Scientist: The target is a cytoplasmic protein from Pseudomonadota: MHVISRKPFSDAAKAYPNDAEAIDRTYRVLRSGDFDTPQALRQVFPSLDNFKYKDKWWVLDIGGNNLRLIAFIEFRDNRMYVKHITTHAEYDKLCKRYRKEGD

The starting design is an 84-residue minibinder: NISKKELIKLAEAVIDELKRYEEEFETMSKSDVKKTLSILSSKVSIVKQLFKDAGFSDDSDTTTIKNLIDIMNDLLNNLIKDNQ

Modelled complex:
């Protein structure tokens, strides 16, 4: 799919060097595949779930649950817009923030 | 009178341009980077103004446009920050 962009993956690999191979592999799989539905993407990333606080936002695990990728995904256009690649601790803080913004 | 579909395509084109300059700025002069950032800022502002003026009723397409505008802002701000 069209992944906007490679930079958040490169930045995450520098910040989390122990997960760098998993981060890079995640980017390559996303970039090289066609995923027209959430079901198609979930076949490759079983952890894929709705992001509760934002419509059309999704979350999946990187590095066997070490990191979480949060993205806005337009499946009909095969485009993914990366919002965050975070630790679980930072993910919890982001959830609190987005909950307050969404009501 | 821009349609939702036309505005989505315009926003996607501006995003793809912002994404391309993430790499191209590495090989450009500081003067050219500054001029390009000014042009990109103007393009982002035009998309935002078109959405504001259109007065669209809320639906799935306006949700998409709002997300694309947020993405444009994020990408532009990162380019400015990285090239100060």
């Amino acid at each position: 799919m069209h992944v906007i962009s490679r930079k958040p993956f490169s930045d995450a690999a520098k910040a989390y060097p122990n997960d760098a191979e998993a981060i890079d592999r995640t980017y390559r799989v996303l970039r090289s595949g066609d995923f027209d539905t959430p079901q198609a993407l979930r076949q490759v990333f079983p952890s894929l779930d709705n992001f509760k606080y934002k419509d059309k936002w999704w979350v999946l695990d990187i590095g066997g649950n070490n990191l979480r990728l949060i993205a806005f995904i337009e499946f009909r256009d095969n485009r993914m817009y990366v919002k965050h690649i975070t630790t679980h601790a930072e993910y919890d803080k982001l959830c609190k923030r987005y909950r307050k913004e969404g009501d | 009178n821009i349609s939702k579909k036309e505005l989505i395509k315009l926003a996607e084109a501006v995003i793809d341009e912002l994404k391309r300059y993430e790499e191209e700025f590495e090989t450009m002069s500081k003067s050219d980077v500054k001029k390009t950032l000014s042009i990109l800022s103007s393009k982002v502002s035009i998309v935002k103004q078109l959405f504001k003026d259109a007065g669209f009723s809320d639906d799935s397409d306006t949700t998409t446009i709002k997300n694309l505008i947020d993405i444009m802002n994020d990408l532009l701000n990162n380019l400015i920050k990285d090239n100060q």

How does it sit?

Colleague: Helices 1 and 3 lie against the target's strands and nearby loops. Binder I15, L68 and I71 meet target Y81, while N67 hydrogen-bonds to target W57, and T64 to target K56 and E74. Binder D16, D61, D74 and D82 form salt bridges with target R79, R76, K83 and K7, respectively. All structures and outcomes here are computed, with no experiment behind them.

Scientist: What does the first round, E22->M + E23->D + N67->M + I71->F, do?

Colleague: Predicted affinity is much lower. On helix 3, F71 reaches target I4, but M67 loses the hydrogen bond to target W57. On helix 1, M22 loses the one to target S5. The start remains the parent sequence, which changes only after a predicted gain.

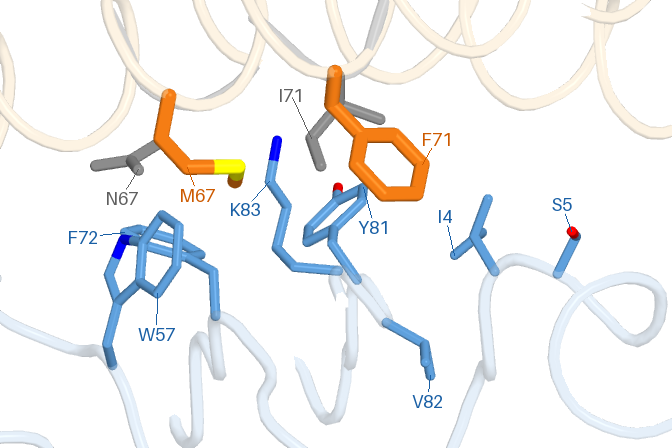
N67->M and I71->F near target I4, W57, F72 and Y81, with old side chains gray, new ones orange and target residues blue. These views use one predicted model apiece and draw its polar contacts as dashes; the text counts only contacts that most of the models share.

Scientist: And D61->Q + T63->W + D74->G + L75->Y, all on helix 3?

Colleague: A large predicted loss, with no reliable placement of the binder. The acids that paired with target R76 and K83 are gone, and glycine may weaken the helix.

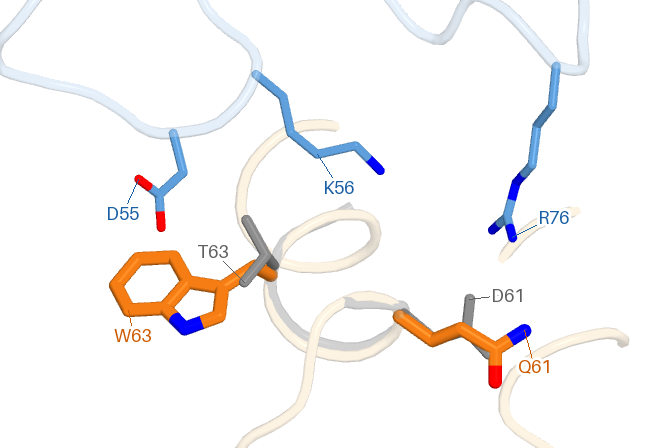
T63->W and D61->Q overlaid on the earlier pose, near target D55, K56 and R76.

Scientist: What about I8->D + E22->W + T64->E + L68->M?

Colleague: It is predicted to bind far worse, and its position is uncertain. Binder T64 bonded to target E74, so an acid there may be repelled.

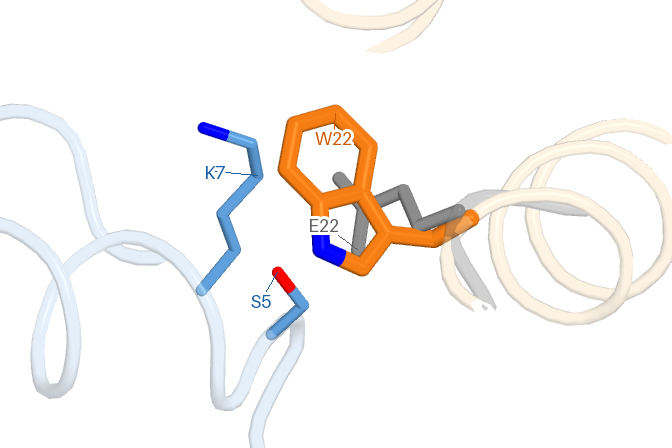
E22->W overlaid on the earlier pose, near target S5 and K7.

Scientist: D61->E + T64->Y + L75->Y?

Colleague: Predicted affinity decreases sharply, again without a trustworthy pose. Tyrosine may be too bulky where threonine fitted between target K56 and E74.

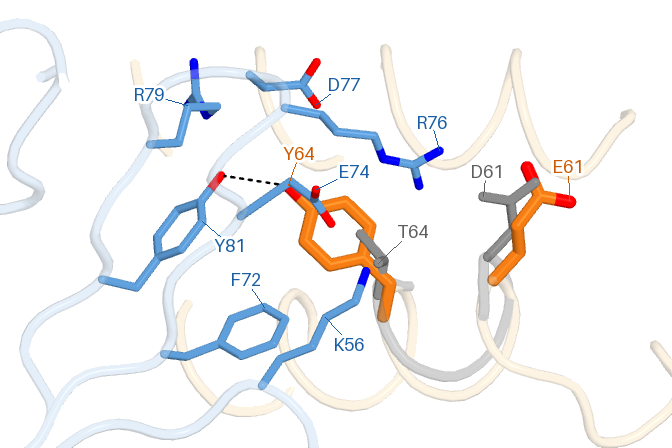
T64->Y and D61->E with target K56, F72, E74 and R76.

Scientist: How does E12->Y + T63->S fare?

Colleague: Predicted affinity is higher, and this becomes the parent sequence. On helix 1, Y12 replaces a like-charge encounter with target D77 by a hydrogen bond, and rests against target R79 and Y81. On helix 3, S63 bonds to target D55, which threonine only grazed. Either substitution could contribute.

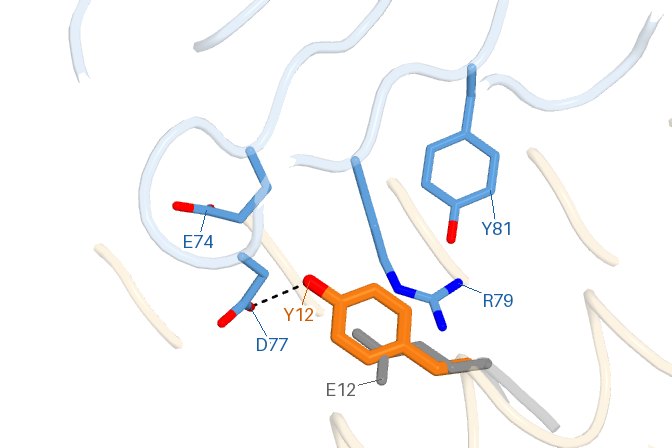
E12->Y with target D77, R79 and Y81.

Scientist: From there, D61->E + N67->M + I71->T?

Colleague: It is predicted to bind much worse. Binder E61 keeps its charge yet loses the salt bridge to target R76, suggesting that length matters. M67 gives up hydrogen bonds to target W57 and the D55 backbone, although T71 gains one to target K83.

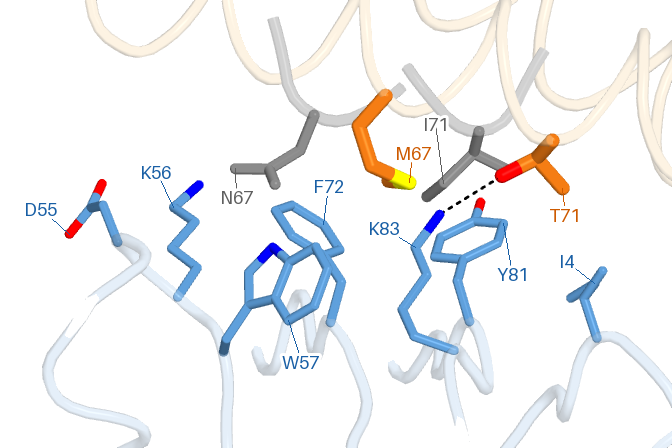
N67->M and I71->T with target D55, W57, F72 and K83.

Scientist: And T64->E + D74->E?

Colleague: Predicted affinity is far lower, and no dependable pose emerges. One substitution may bring an acid against target E74; the other lengthens the binder's partner for target K83.

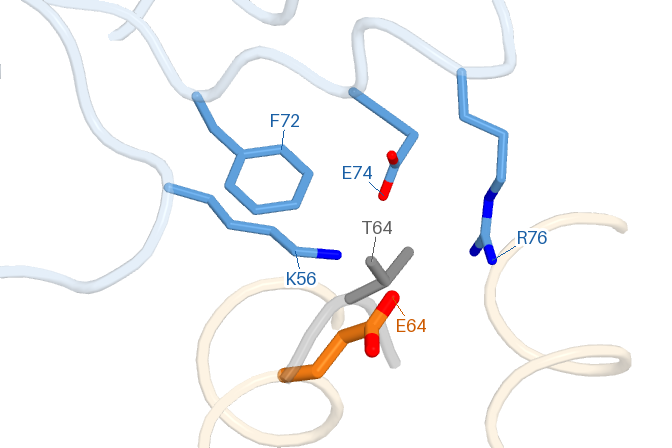
T64->E with target K56, E74 and R76.

Scientist: What comes of Y12->F + I15->T + D61->T?

Colleague: A steep predicted loss. Lacking the hydroxyl, binder F12 makes no hydrogen bond to target D77. The threonines lose I15's nonpolar contact with target Y81 and D61's salt bridge to target R76.

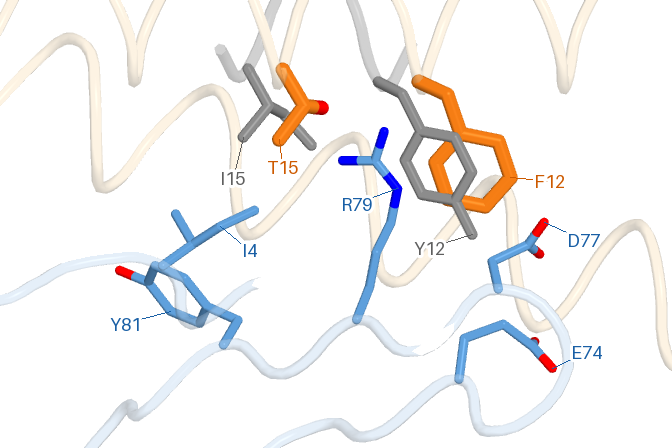
Y12->F and I15->T with target I4, D77, R79 and Y81.

Scientist: Y12->Q + E22->L + N67->I?

Colleague: Predicted affinity decreases greatly. Binder Q12 hydrogen-bonds to target E74, D77 and R79, but lacks the ring's contact with Y81. Binder I67 still meets target F72 but loses the bonds to D55 and W57.

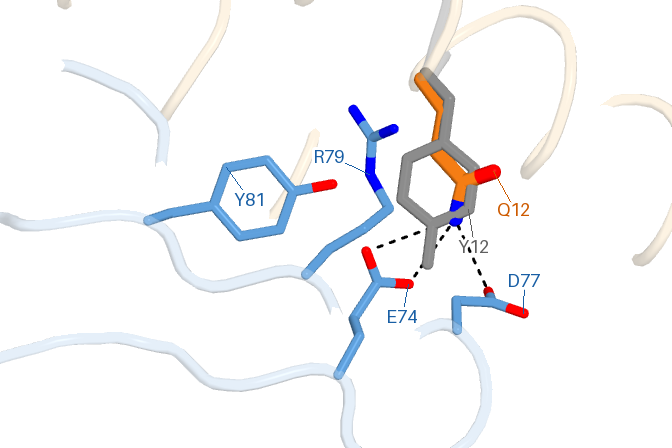
Y12->Q with target E74, D77, R79 and Y81.

Scientist: What about D16->T + D61->Q + I71->D?

Colleague: It is predicted to bind far worse. The binder sits differently, and none of the new residues holds a contact. Salt bridges to target R79 and R76 disappear, and aspartate probably suits target F72 and Y81 poorly.

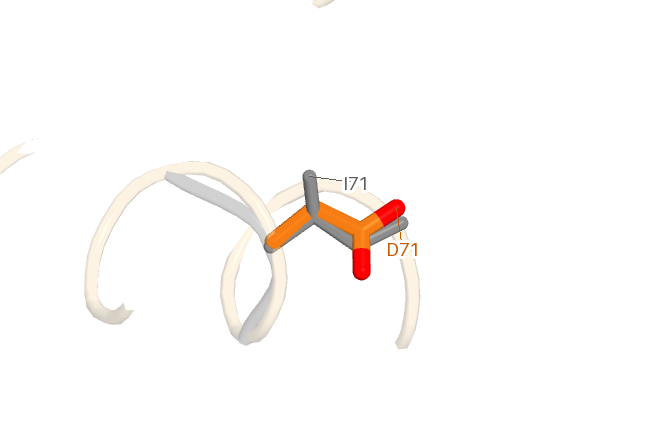
I71->D, with the old binder overlaid on the new pose.

Scientist: And E22->Q + S63->Y + N67->W?

Colleague: Predicted affinity is much lower. Binder W67 spreads over target K54, W57 and F72 but loses the hydrogen bond to W57, while Y63 loses serine's bond to target D55. Bulk seems a poor replacement for those bonds.

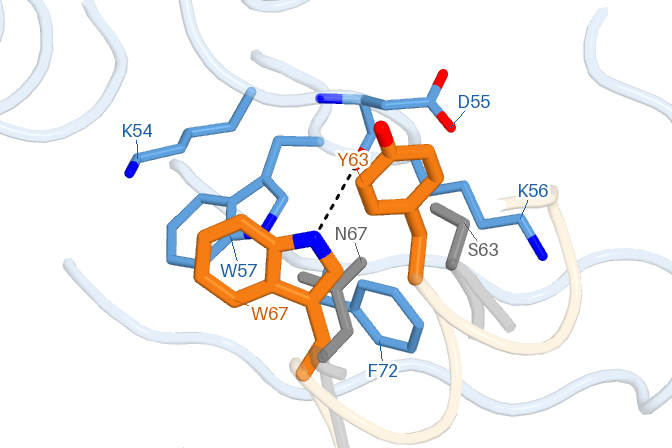
N67->W and S63->Y with target K54, D55, W57 and F72.

Scientist: How about Y12->F + S60->D?

Colleague: A predicted loss, though a less severe one. On helix 3, D60 trades serine's hydrogen bonds to target K56 for salt bridges with K56 and R76. Binder F12 loses target D77 and Y81, which may outweigh that.

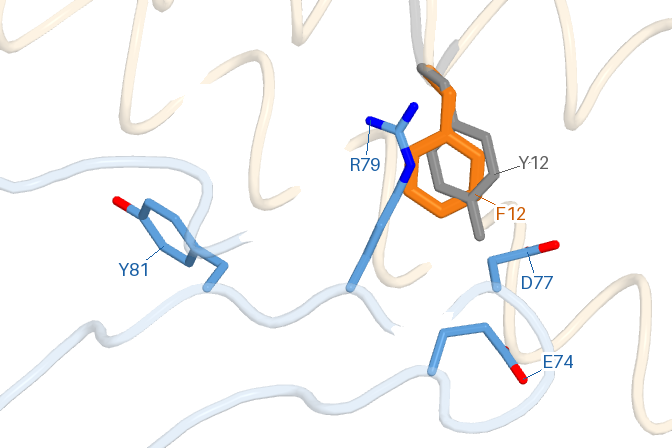
Y12->F with target D77, R79 and Y81.

Scientist: Y12->W + N67->D + L68->F + I71->M?

Colleague: Predicted affinity decreases steeply. Binder D67 pairs with target K54, but loses the bond to the D55 backbone. Binder W12 makes no bond to target D77, and S60 and D61 release target K56 and R76.

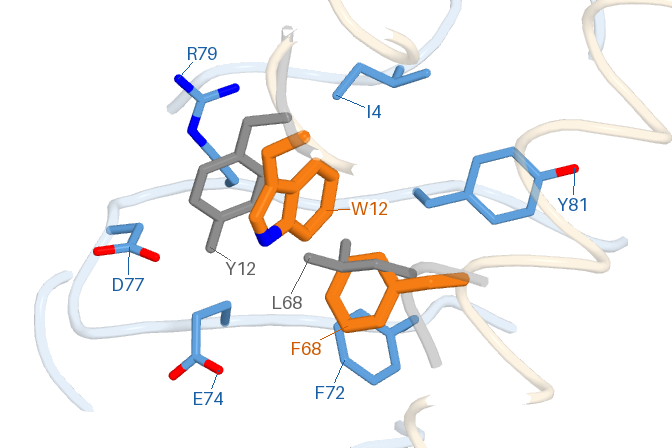
Y12->W and L68->F with target I4, F72, D77 and R79.

Scientist: What does T64->Y + N67->W + I71->L give?

Colleague: A large predicted loss, leaving the binder's placement unresolved. Two small hydrogen-bonding side chains become big rings, which may crowd helix 3 off the target.

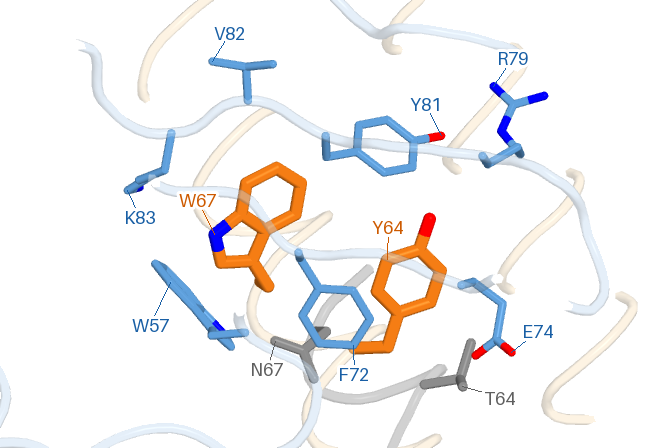
N67->W and T64->Y with target W57, F72 and E74.

Scientist: And D16->Q + E22->Y + I71->Y?

Colleague: It is predicted to bind much worse. Binder Y71 gains a hydrogen bond to the target's I4 backbone, and Y22 leans on target K7. On helix 1, however, Q16 loses aspartate's links to target H2 and R79, possibly the greater cost.

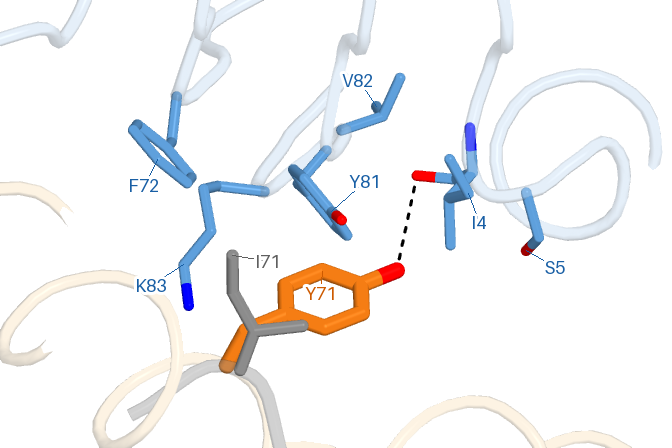
I71->Y with target I4, Y81 and K83.

Scientist: What about K19->A + L37->I + S60->D?

Colleague: Predicted affinity increases, making this the parent sequence. Binder D60 again bridges target K56 and R76, despite nearby target E74. A19 keeps contact with target I4 but drops V3 and S5, and I37 on helix 2 has no lasting target contact. The salt bridges plausibly help, but no round isolates them.

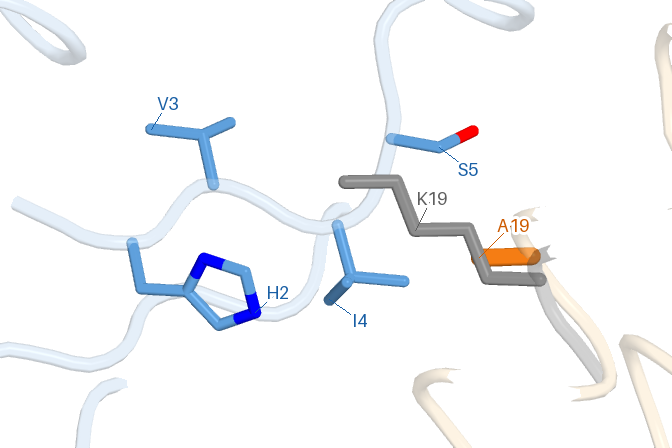
K19->A with target V3, I4 and S5.

Scientist: E26->K + V33->I + S38->A + L68->A?

Colleague: A predicted gain, so all four enter the parent sequence. Binder A68 gives up leucine's contacts with target F72 and Y81, and the other three, on helices 1 and 2, lie off the interface. Elsewhere, D70 pairs with target K54 and T64 bonds to target R76, but the contacts don't clearly explain the result.

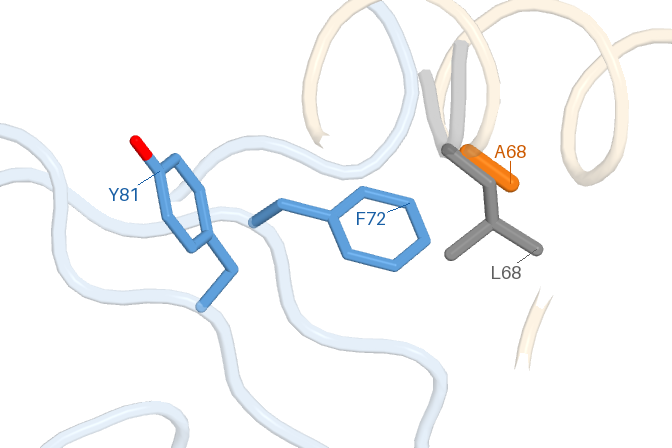
L68->A with target F72 and Y81.

Scientist: How does I15->Y + N67->L fare?

Colleague: Predicted affinity is far lower. Binder Y15 adds a hydrogen bond to target R79, but L67 loses those to target D55 and W57, and binder D60's salt bridges also vanish.

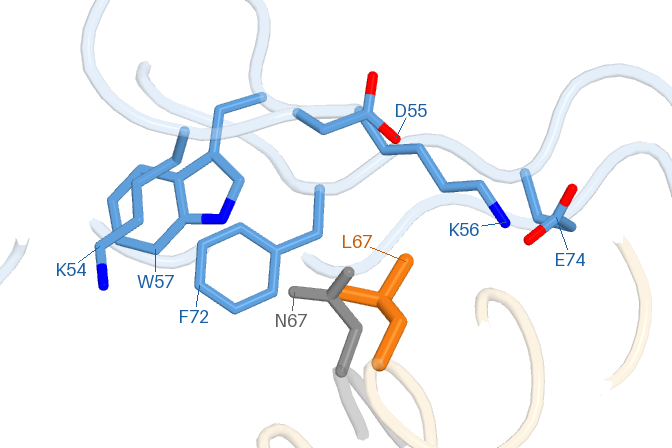
N67->L with target D55, K56, W57 and F72.

Scientist: And A19->M + T64->W?

Colleague: It is predicted to bind far worse, with no credible pose. Tryptophan probably cannot fit where threonine bonded to target K56, E74 and R76.

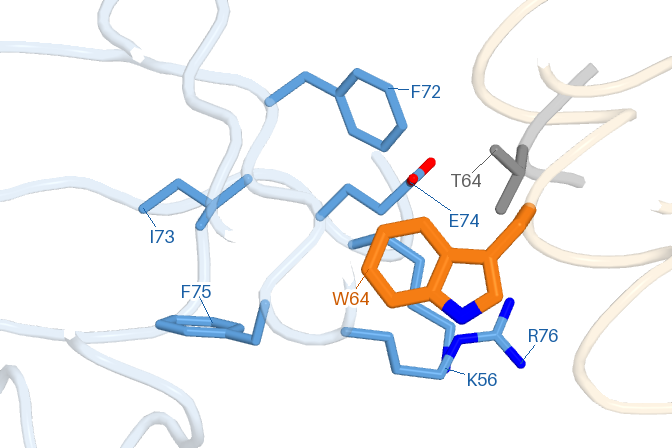
T64->W with target K56, E74 and R76.

Scientist: Which design is best overall?

Colleague: The one carrying E12->Y + K19->A + E26->K + V33->I + L37->I + S38->A + S60->D + T63->S + L68->A, predicted to bind far better than the start, with a confidently modelled interface: NISKKELIKLAYAVIDELARYEEEFKTMSKSDIKKTIAILSSKVSIVKQLFKDAGFSDDDDTSTIKNAIDIMNDLLNNLIKDNQ

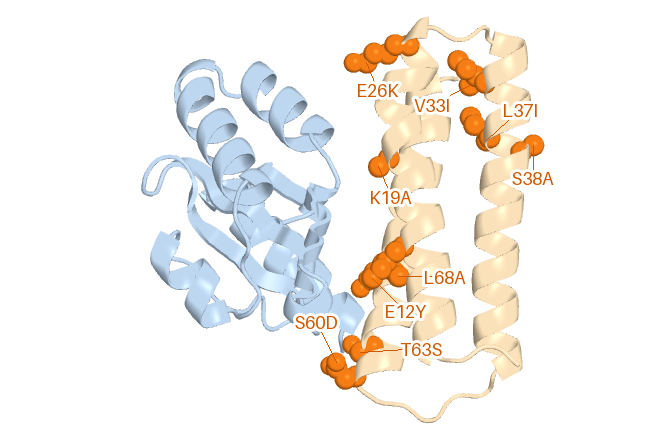
The final complex, with the target pale blue, the binder pale orange and side chains that differ from the start as orange spheres.

Scientist: So what does this target want from a binder?

Colleague: The predictions favor compact hydrogen-bonding side chains on helix 3: S63 for target D55, T64 for target K56, E74 and R76, and N67 for target W57 and the D55 backbone. They favor tyrosine at binder position 12, with a hydroxyl for target D77 and a ring for R79. Binder I15, I71 and L75 cover the nonpolar patch of target I4, F72 and Y81, while aspartates at 16, 60, 61, 70, 74 and 82 meet the target's lysines and arginines.

They argue against bulk or negative charge at binder position 64, replacing N67 or I71, and altering D16 or D61. Since substitutions always come in groups here, each preference is an inference.